The target is a thioesterase from Steroidobacter, and the sequence used here may be a single domain of the protein. The binding site is an exposed β-strand together with the largely hydrophobic face of a neighbouring helix.

Target sequence: MARVTIELPERFVFSTRVPIYTSHINQSRHLDSVALLTLFAEARARMLNAIDYRRGNMDVALIVADAAVTYRSEAFHGETLLFEIGAVDFNRYGCDLVFRATVDGDGREVARGKNGVVFFDYRLKKPVPAPAAWVERLTTTSLCSDDILE

Starting design, an 82-residue minibinder: GFQETTLYVRVRPLLDPDEGEVVPFDFADMVAAARRAMDQASGSATYLIELDVPDLASDDPDARVRLRFEVEITRRDADDDQ

In silico complex, binder last:
């Protein structure tokens, strides 16, 4: 099997800042690589809330069909990570969300993430086509969570 | 100096390989599968992790399903380990 390589998208459409908490730190006193999956999930949730991706349809949700993380350098408690998200490789049912995490302030790249996401209808119990409005928002939207937080 | 380590963690659910359909699951279960694989890992390998969890696609609130996650871990070192 080919190695997992996470290429950055041409365009990031969302960013948010997440501080590193002590619960994210392993015994070596740096950010845990599995904890990065949960940090990417937080950034993803912020983005999805910002675009109101369900638009009131509670039968359909976005699920993560696969996830990848590339951990490139250490990060420590006391640092804040800037997460940038873009969407690539759209298909009928969803896309890949690509994440870059850098240390806020100095720009050191800590990690990259990738989530393959799929729209799933809980009433029909199967994947469904990604809504065109959602695809449009991910290809034209430029949001920062700082503008969204009230 | 610092030894750069690149760790690739890929988590993919496999519920029914013969049918190939995606079924819903709590993302926390994918994280748990990744954690279990990472706790076992000493180098590059692929782990198959099975978790017994609530069946989110069932009308029965007590229904459970066994989710199968493939966790691929790739580690790169500039030097030999000791």
């Amino acid at each position: 099997m080919a190695r997992v390589t996470i290429e950055l998208p041409e365009r990031f459409v969302f960013s948010t800042r997440v501080p590193i908490y002590t619960s994210h730190i392993n015994q070596s006193r740096h950010l845990d690589s599995v904890a990065l999956l949960t940090l990417f999930a937080e950034a993803r949730a912020r983005m999805l809330n910002a675009i109101d991706y369900r638009r009131g349809n509670m039968d359909v949700a976005l699920i993560v069909a696969d996830a990848a993380v590339t951990y490139r350098s250490e990060a420590f408690h006391g640092e804040t990570l800037l997460f940038e998200i873009g969407a690539v490789d759209f298909n009928r049912y969803g896309c890949d969300l690509v994440f870059r995490a850098t240390v806020d302030g100095d720009g050191r790249e800590v990690a990259r993430g990738k989530n393959g996401v799929v729209f799933f209808d809980y009433r029909l119990k199967k994947p469904v086509p990604a809504p065109a409005a959602w695809v449009e928002r991910l290809t034209t939207t430029s949001l920062c969570s700082d503008d969204i937080l009230e | 100096g610092f030894q750069e380590t690149t760790l690739y963690v890929r988590v993919r659910p496999l519920l029914d390989p013969d049918e190939g359909e995606v079924v819903p699951f709590d993302f926390a279960d994918m994280v748990a599968a990744a954690r279990r694989a990472m706790d076992q890992a000493s180098g590059s390998a692929t782990y198959l992790i099975e978790l017994d969890v609530p069946d989110l696609a069932s009308d029965d609130p007590d229904a459970r399903v066994r989710l199968r996650f493939e966790v691929e871990i790739t580690r790169r070192d500039a030097d030999d380990d000791q």

In the starting design, the binder's first strand pairs with the target strand, with backbone hydrogen bonds from binder L7, V9 and V11 to target Y71, V69 and A67, respectively. The binder's first helix lies against target V34, L37, T38, A41 and V64. All structures and outcomes here are computed predictions, and none has been tested experimentally.

Substitutions are always in the binder. Each trial is compared with the baseline, the best design up to that point.

## Trial 1: V9T

V9T has a strongly negative predicted effect. Binder V9, in the first strand, makes a backbone hydrogen bond with target V69, whereas the variant cannot be placed on the target with confidence. Threonine keeps valine's shape but swaps a methyl for a hydroxyl, which suggests that this position needs to be nonpolar.

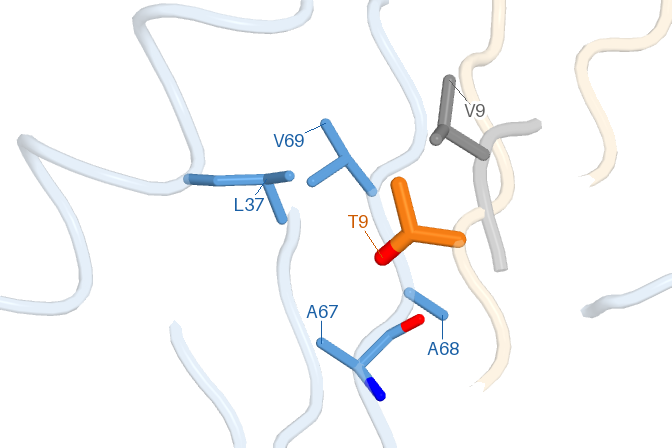
V9T overlaid on the baseline pose, with the old side chain in gray, the new one in orange and target L37, A67, A68 and V69 in blue. Each close-up shows one of several predicted models, with close polar atoms joined by dashes; a bond that most other predictions lack is treated as absent in the text.

## Trial 2: R76Q

R76Q leaves predicted affinity about the same. Binder R76, in the third strand, sits close to the like charge of target R3. Glutamine removes that repulsion and rests against R3, but the relief apparently counts for little, and it is not kept.

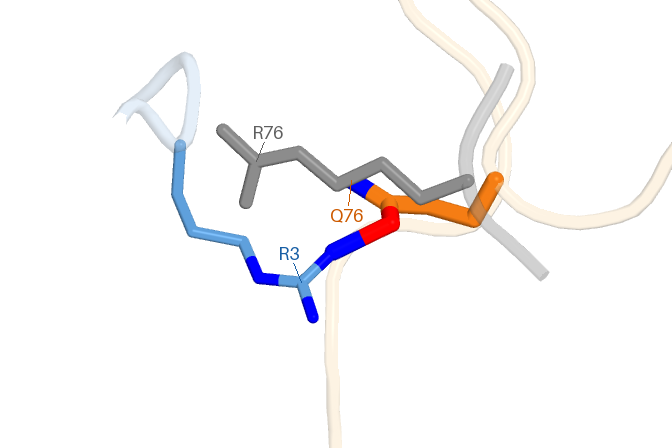
R76Q beside target R3.

## Trial 3: M30D

With M30D, predicted affinity is far lower. Binder M30, in the first helix, contacts target V64 and D66, and the aspartate variant has no reliable bound position. A short, charged side chain probably cannot cover the valine, and it may also repel D66.

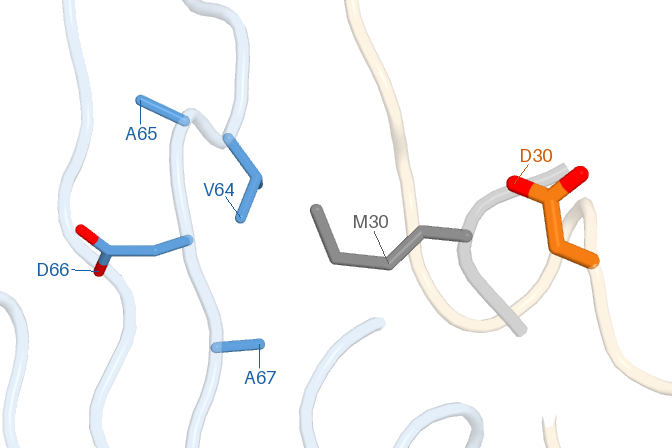
M30D overlaid on the baseline pose, near target V64, A65, D66 and A67.

## Trial 4: E4P/F27L

The predicted effect of E4P/F27L is strongly negative. Binder E4, in the first strand, only grazes target R72, while F27 in the first helix nestles against target L37, A41 and V64. The variant yields no dependable complex. Proline could distort the strand and leucine could underfill the hydrophobic patch, but this trial cannot separate the two.

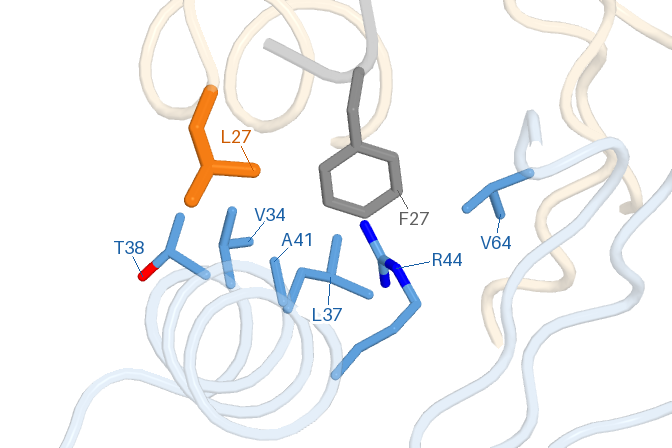
F27L overlaid on the baseline pose, among target V34, L37, T38, A41, R44 and V64.

## Trial 5: M30N

M30N gives much lower predicted affinity. Methionine's contacts with target V64 and D66 again give way to an uncertain placement. Since asparagine is neutral, charge alone does not account for M30D; the position more likely needs methionine's reach and nonpolar character.

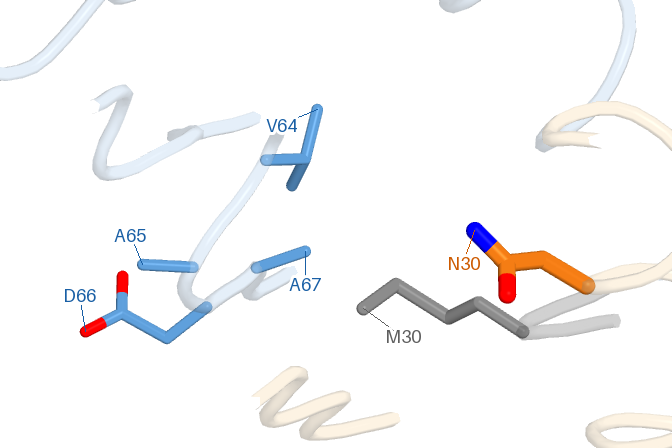
M30N near target V64, A65, D66 and A67.

## Trial 6: F27L

F27L alone has a large negative predicted effect. Without the ring against target L37, A41 and V64, no convincing bound arrangement emerges. This substitution is therefore enough to account for trial 4, and leucine, though hydrophobic, seems too small or the wrong shape for the patch.

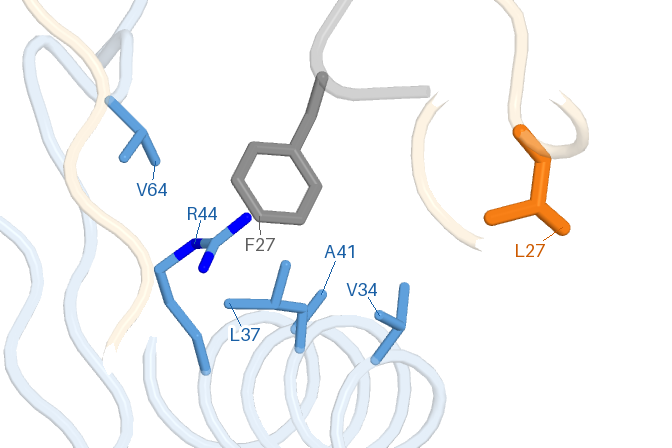
F27L overlaid on the baseline pose, among target V34, L37, A41, R44 and V64.

## Trial 7: T5I/A78P

T5I/A78P raises predicted affinity and becomes the baseline. Binder T5, in the first strand, hardly reaches target Y71 and R72, whereas I5 leans on target S33 and makes a backbone hydrogen bond with Y71. Loop position 78 has no lasting target contact before or after.

The binder also moves, and the strand pairing slides by two residues: binder L7 now bonds to target V69, V9 to A67 and V11 to A65. New side-chain contacts join binder F2 to target Y71, E4 to R72 and L7 to V34. Isoleucine, being nonpolar and well suited to strands, plausibly favors this register, though neither substitution is tested alone.

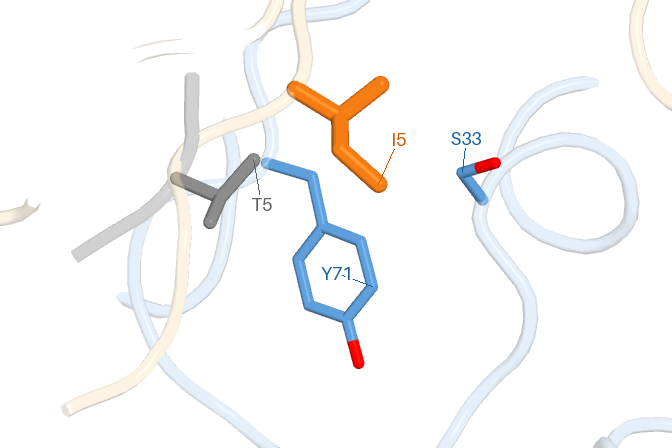
T5I beside target S33 and Y71, with the old binder overlaid on the new pose.

## Trial 8: T74E

The predicted effect of T74E is neutral, so the baseline stands. Binder T74, in the third strand, makes no consistent target contact, and glutamate merely brushes target A2, R3 and V4, with no salt bridge. A hydrogen bond from binder D18 to target Y93 disappears at no evident net cost.

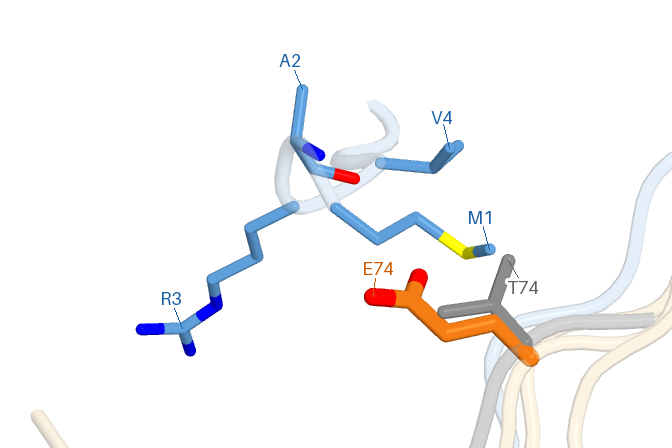
T74E near target M1, A2, R3 and V4.

## Trial 9: D62G/T74R

D62G/T74R makes little difference to predicted affinity and is not carried forward. Binder loop position 62 has no persistent target contact either way, R74 just reaches target V4, and binder E72 loses touch with target M1. Position 74 accepts either charge, as might be expected at the rim of an interface.

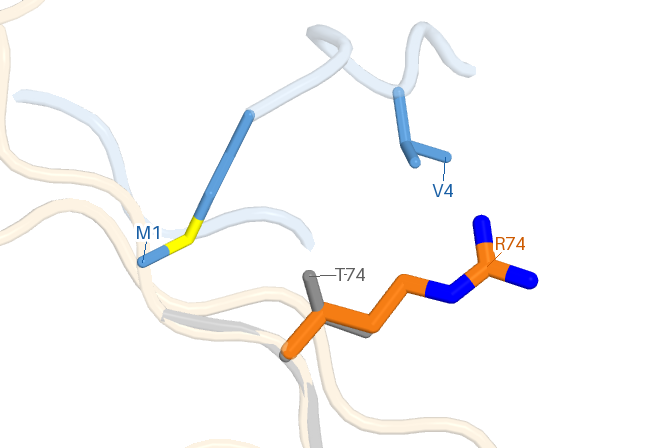
T74R near target M1 and V4.

## Trial 10: V11P

V11P has a positive predicted effect and joins the baseline. Binder V11, at the end of the first strand, makes a backbone hydrogen bond with target A65; proline has no amide hydrogen and only skims that residue. Elsewhere, binder T6 gains a hydrogen bond to target T70, and S44 meets target M1. The local contacts do not explain the gain, though proline may stiffen the exit from the strand.

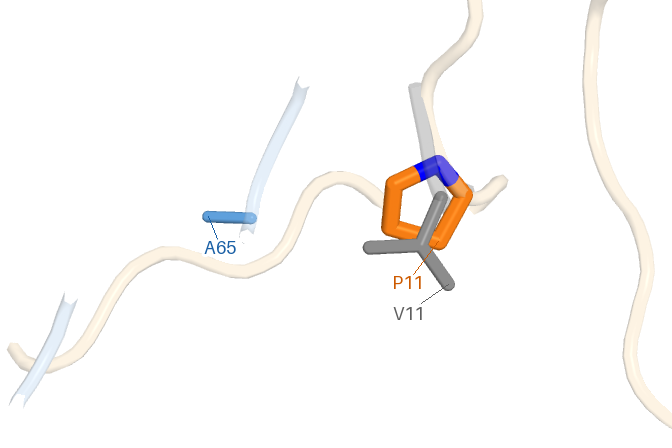
V11P beside target A65.

## Trial 11: D81F

Predicted affinity is essentially unchanged by D81F, which is not retained. Binder D81, in the C-terminal tail, forms a salt bridge with target R3, while phenylalanine finds no stable partner. Binder S44 also leaves target M1. Both contacts appear dispensable, perhaps because they involve flexible chain ends.

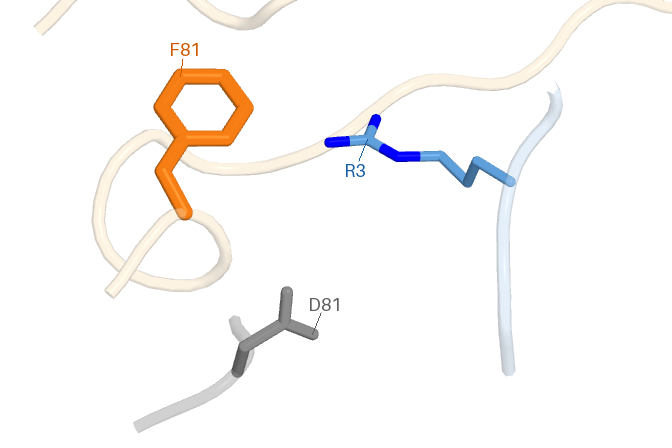
D81F near target R3, with the old binder overlaid on the new pose.

## Trial 12: F25M/L56E

F25M/L56E lowers predicted affinity. Binder F25, in the loop before the first helix, rests on target I63, and loop residue L56 lightly touches target Y122. Neither replacement holds a target contact, and binder I5 loses target S33. Reduced hydrophobic contact is a likely cause, but the share of each substitution is unknown.

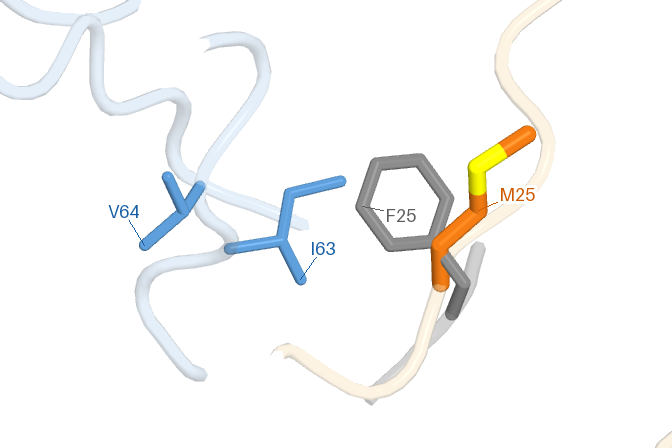
F25M near target I63 and V64.

## Trial 13: F25L/A34Q

For F25L/A34Q, the predicted effect is strongly negative. Binder L25 gives up target I63 and scarcely reaches V64. In the first helix, binder A34 sits against target V34, and glutamine extends to L37 as well, while binder I5 and L7 lose target S33 and L7 loses V34. The larger side chain may crowd out the strand, although F25L could also contribute.

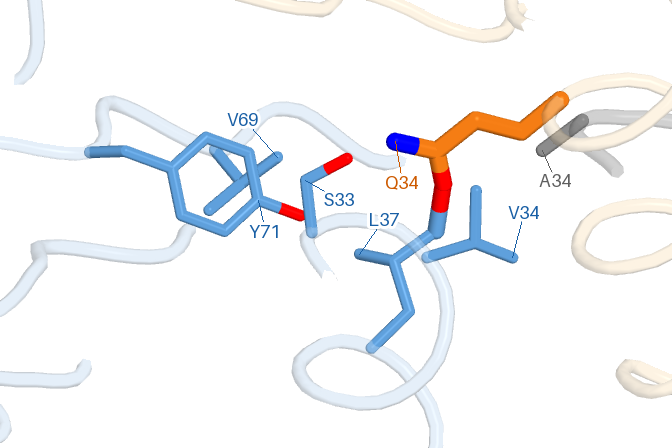
A34Q among target S33, V34, L37, V69 and Y71.

## Trial 14: E4D/A34F

Predicted affinity is much lower with E4D/A34F. The shorter binder D4 still touches target T70 but loses the salt bridge with R72. Binder F34 reaches target V34 and L37, while I5 and L7 again leave S33 and T6 loses its hydrogen bond to T70. The resemblance to trial 13 suggests that bulk at binder position 34 is a problem whether polar or not, though neither trial isolates it.

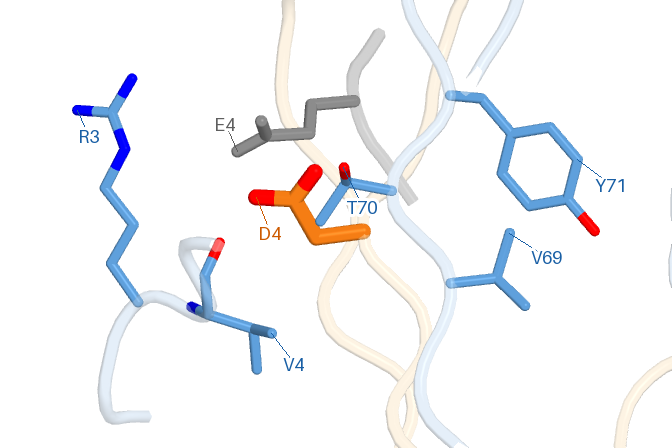
E4D near target R3, V4, V69, T70 and Y71, with the old binder overlaid on the new pose.

## Trial 15: L7V/V9L

L7V/V9L has a negative predicted effect. Both strand positions keep their backbone hydrogen bonds, but binder V7 trades target S33 and V34 for V69, and L9 adds side-chain contact with target L37 and A67. Binder I5 loses target S33, and M30 loses V64. Exchanging the long and short side chains seems to disturb the surrounding fit.

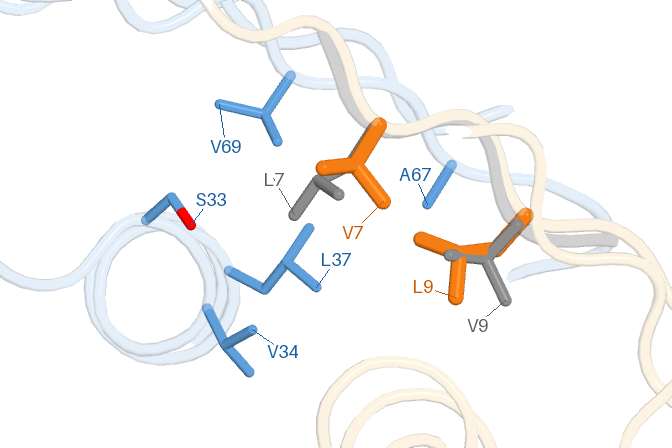
L7V/V9L among target S33, V34, L37, A67 and V69.

## Trial 16: E4K

E4K is roughly neutral for predicted affinity and is not adopted. The salt bridge from binder E4 to target R72 becomes a close pairing of like charges, although lysine still lies against R72. Binder Y8 gains a hydrogen bond to target D66 as T6 loses its bond to T70. The salt bridge appears to matter little, which points further toward A34F in trial 14.

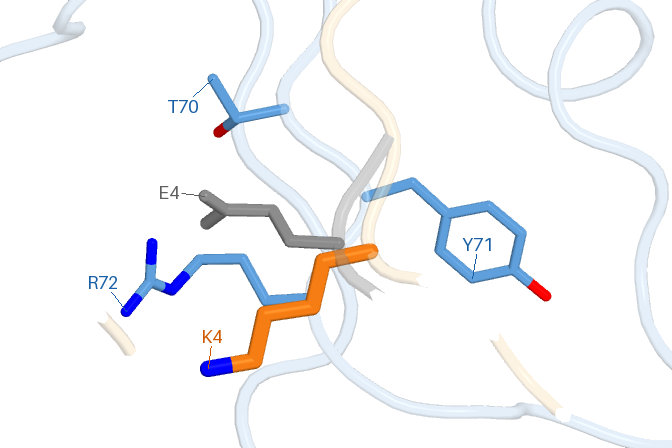
E4K near target T70, Y71 and R72.

## Trial 17: L15E/A57D

With L15E/A57D, the predicted effect is negative. Binder loop residue L15 covers target A65 and V118, whereas glutamate stays on neither, and nearby P17 loses target Y93. In another loop, binder position 57 exchanges a backbone hydrogen bond to target K125 for a salt bridge. The new charge pair probably cannot make up for the lost nonpolar contact.

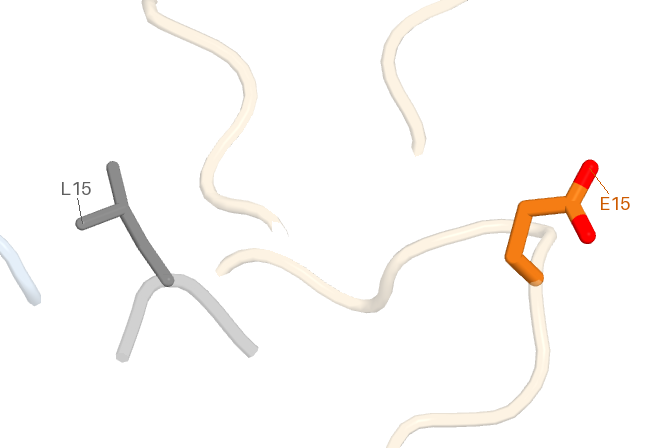
L15E with the old binder overlaid on the new pose and no target residue close enough to draw.

## Trial 18: L15F/F27K

L15F/F27K gives lower predicted affinity. Binder F15 keeps target A65 and V118 and adds I63, while binder F25 moves from I63 to A65. Binder K27 retains only target A41, letting go of L37 and V64. Given trial 6, losing the ring is the likelier cause, but L15F is not tested separately.

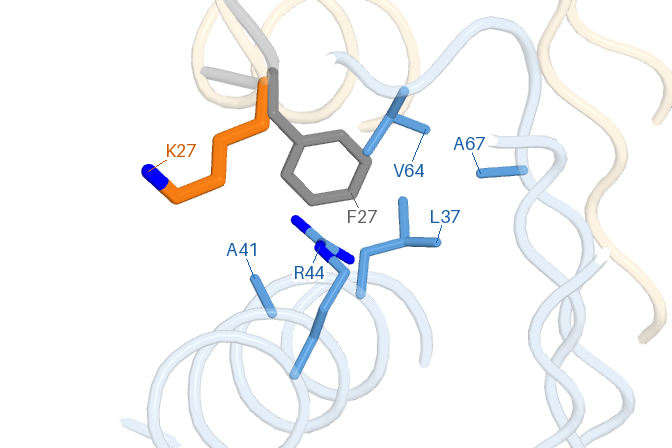
F27K among target L37, A41, R44, V64 and A67.

## Trial 19: F27W

Predicted affinity is lower for F27W. Tryptophan keeps the contacts with target L37, A41 and V64 and adds A67, but binder F25 loses target I63, and the peripheral contacts of S44 and D81 also go. The larger ring may displace its neighbours, suggesting that the patch is sized for phenylalanine.

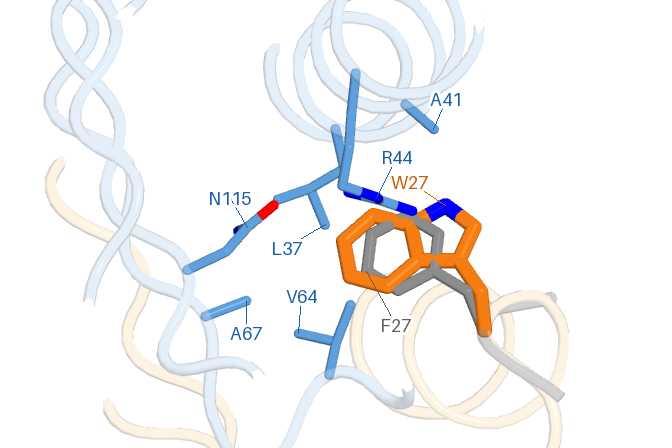
F27W among target L37, A41, R44, V64, A67 and N115.

## Final design

The best design is the baseline from trial 10, which carries T5I/V11P/A78P. Its predicted affinity is far higher than that of the starting design, and its interface is modelled with confidence.

Final sequence: GFQEITLYVRPRPLLDPDEGEVVPFDFADMVAAARRAMDQASGSATYLIELDVPDLASDDPDARVRLRFEVEITRRDPDDDQ

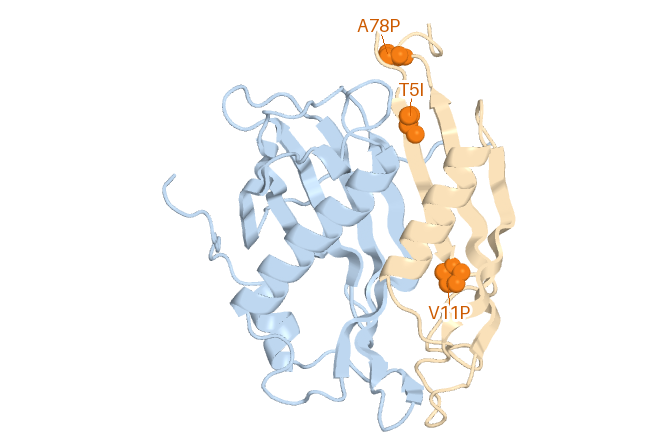
The final complex, with the target in pale blue, the binder in pale orange and the side chains that differ from the start as orange spheres.

## What the target wants from a binder

The predictions favor a strand whose backbone pairs binder positions 5, 7 and 9 with target Y71, V69 and A67. Its side chains do best when nonpolar and closely fitted: isoleucine at 5 against target S33, leucine at 7 against S33 and V34, and valine at 9. Proline is favored at 11, even at the price of a backbone hydrogen bond.

On the binder's helix, they favor phenylalanine at 27 for the target's L37, A41 and V64 patch, and methionine at 30 over target V64 and D66. A small residue at 34, facing target V34, and the hydrophobic loop residues L15 and F25, over target A65, V118 and I63, also look worth keeping, though that evidence comes from paired substitutions.

The changes to avoid are polar side chains at binder positions 9 and 30, smaller, larger or charged replacements for F27, and probably bulk at 34. Adjusting charges around target R3 and R72 brings little predicted benefit; strand pairing and a close hydrophobic fit appear to carry this interface.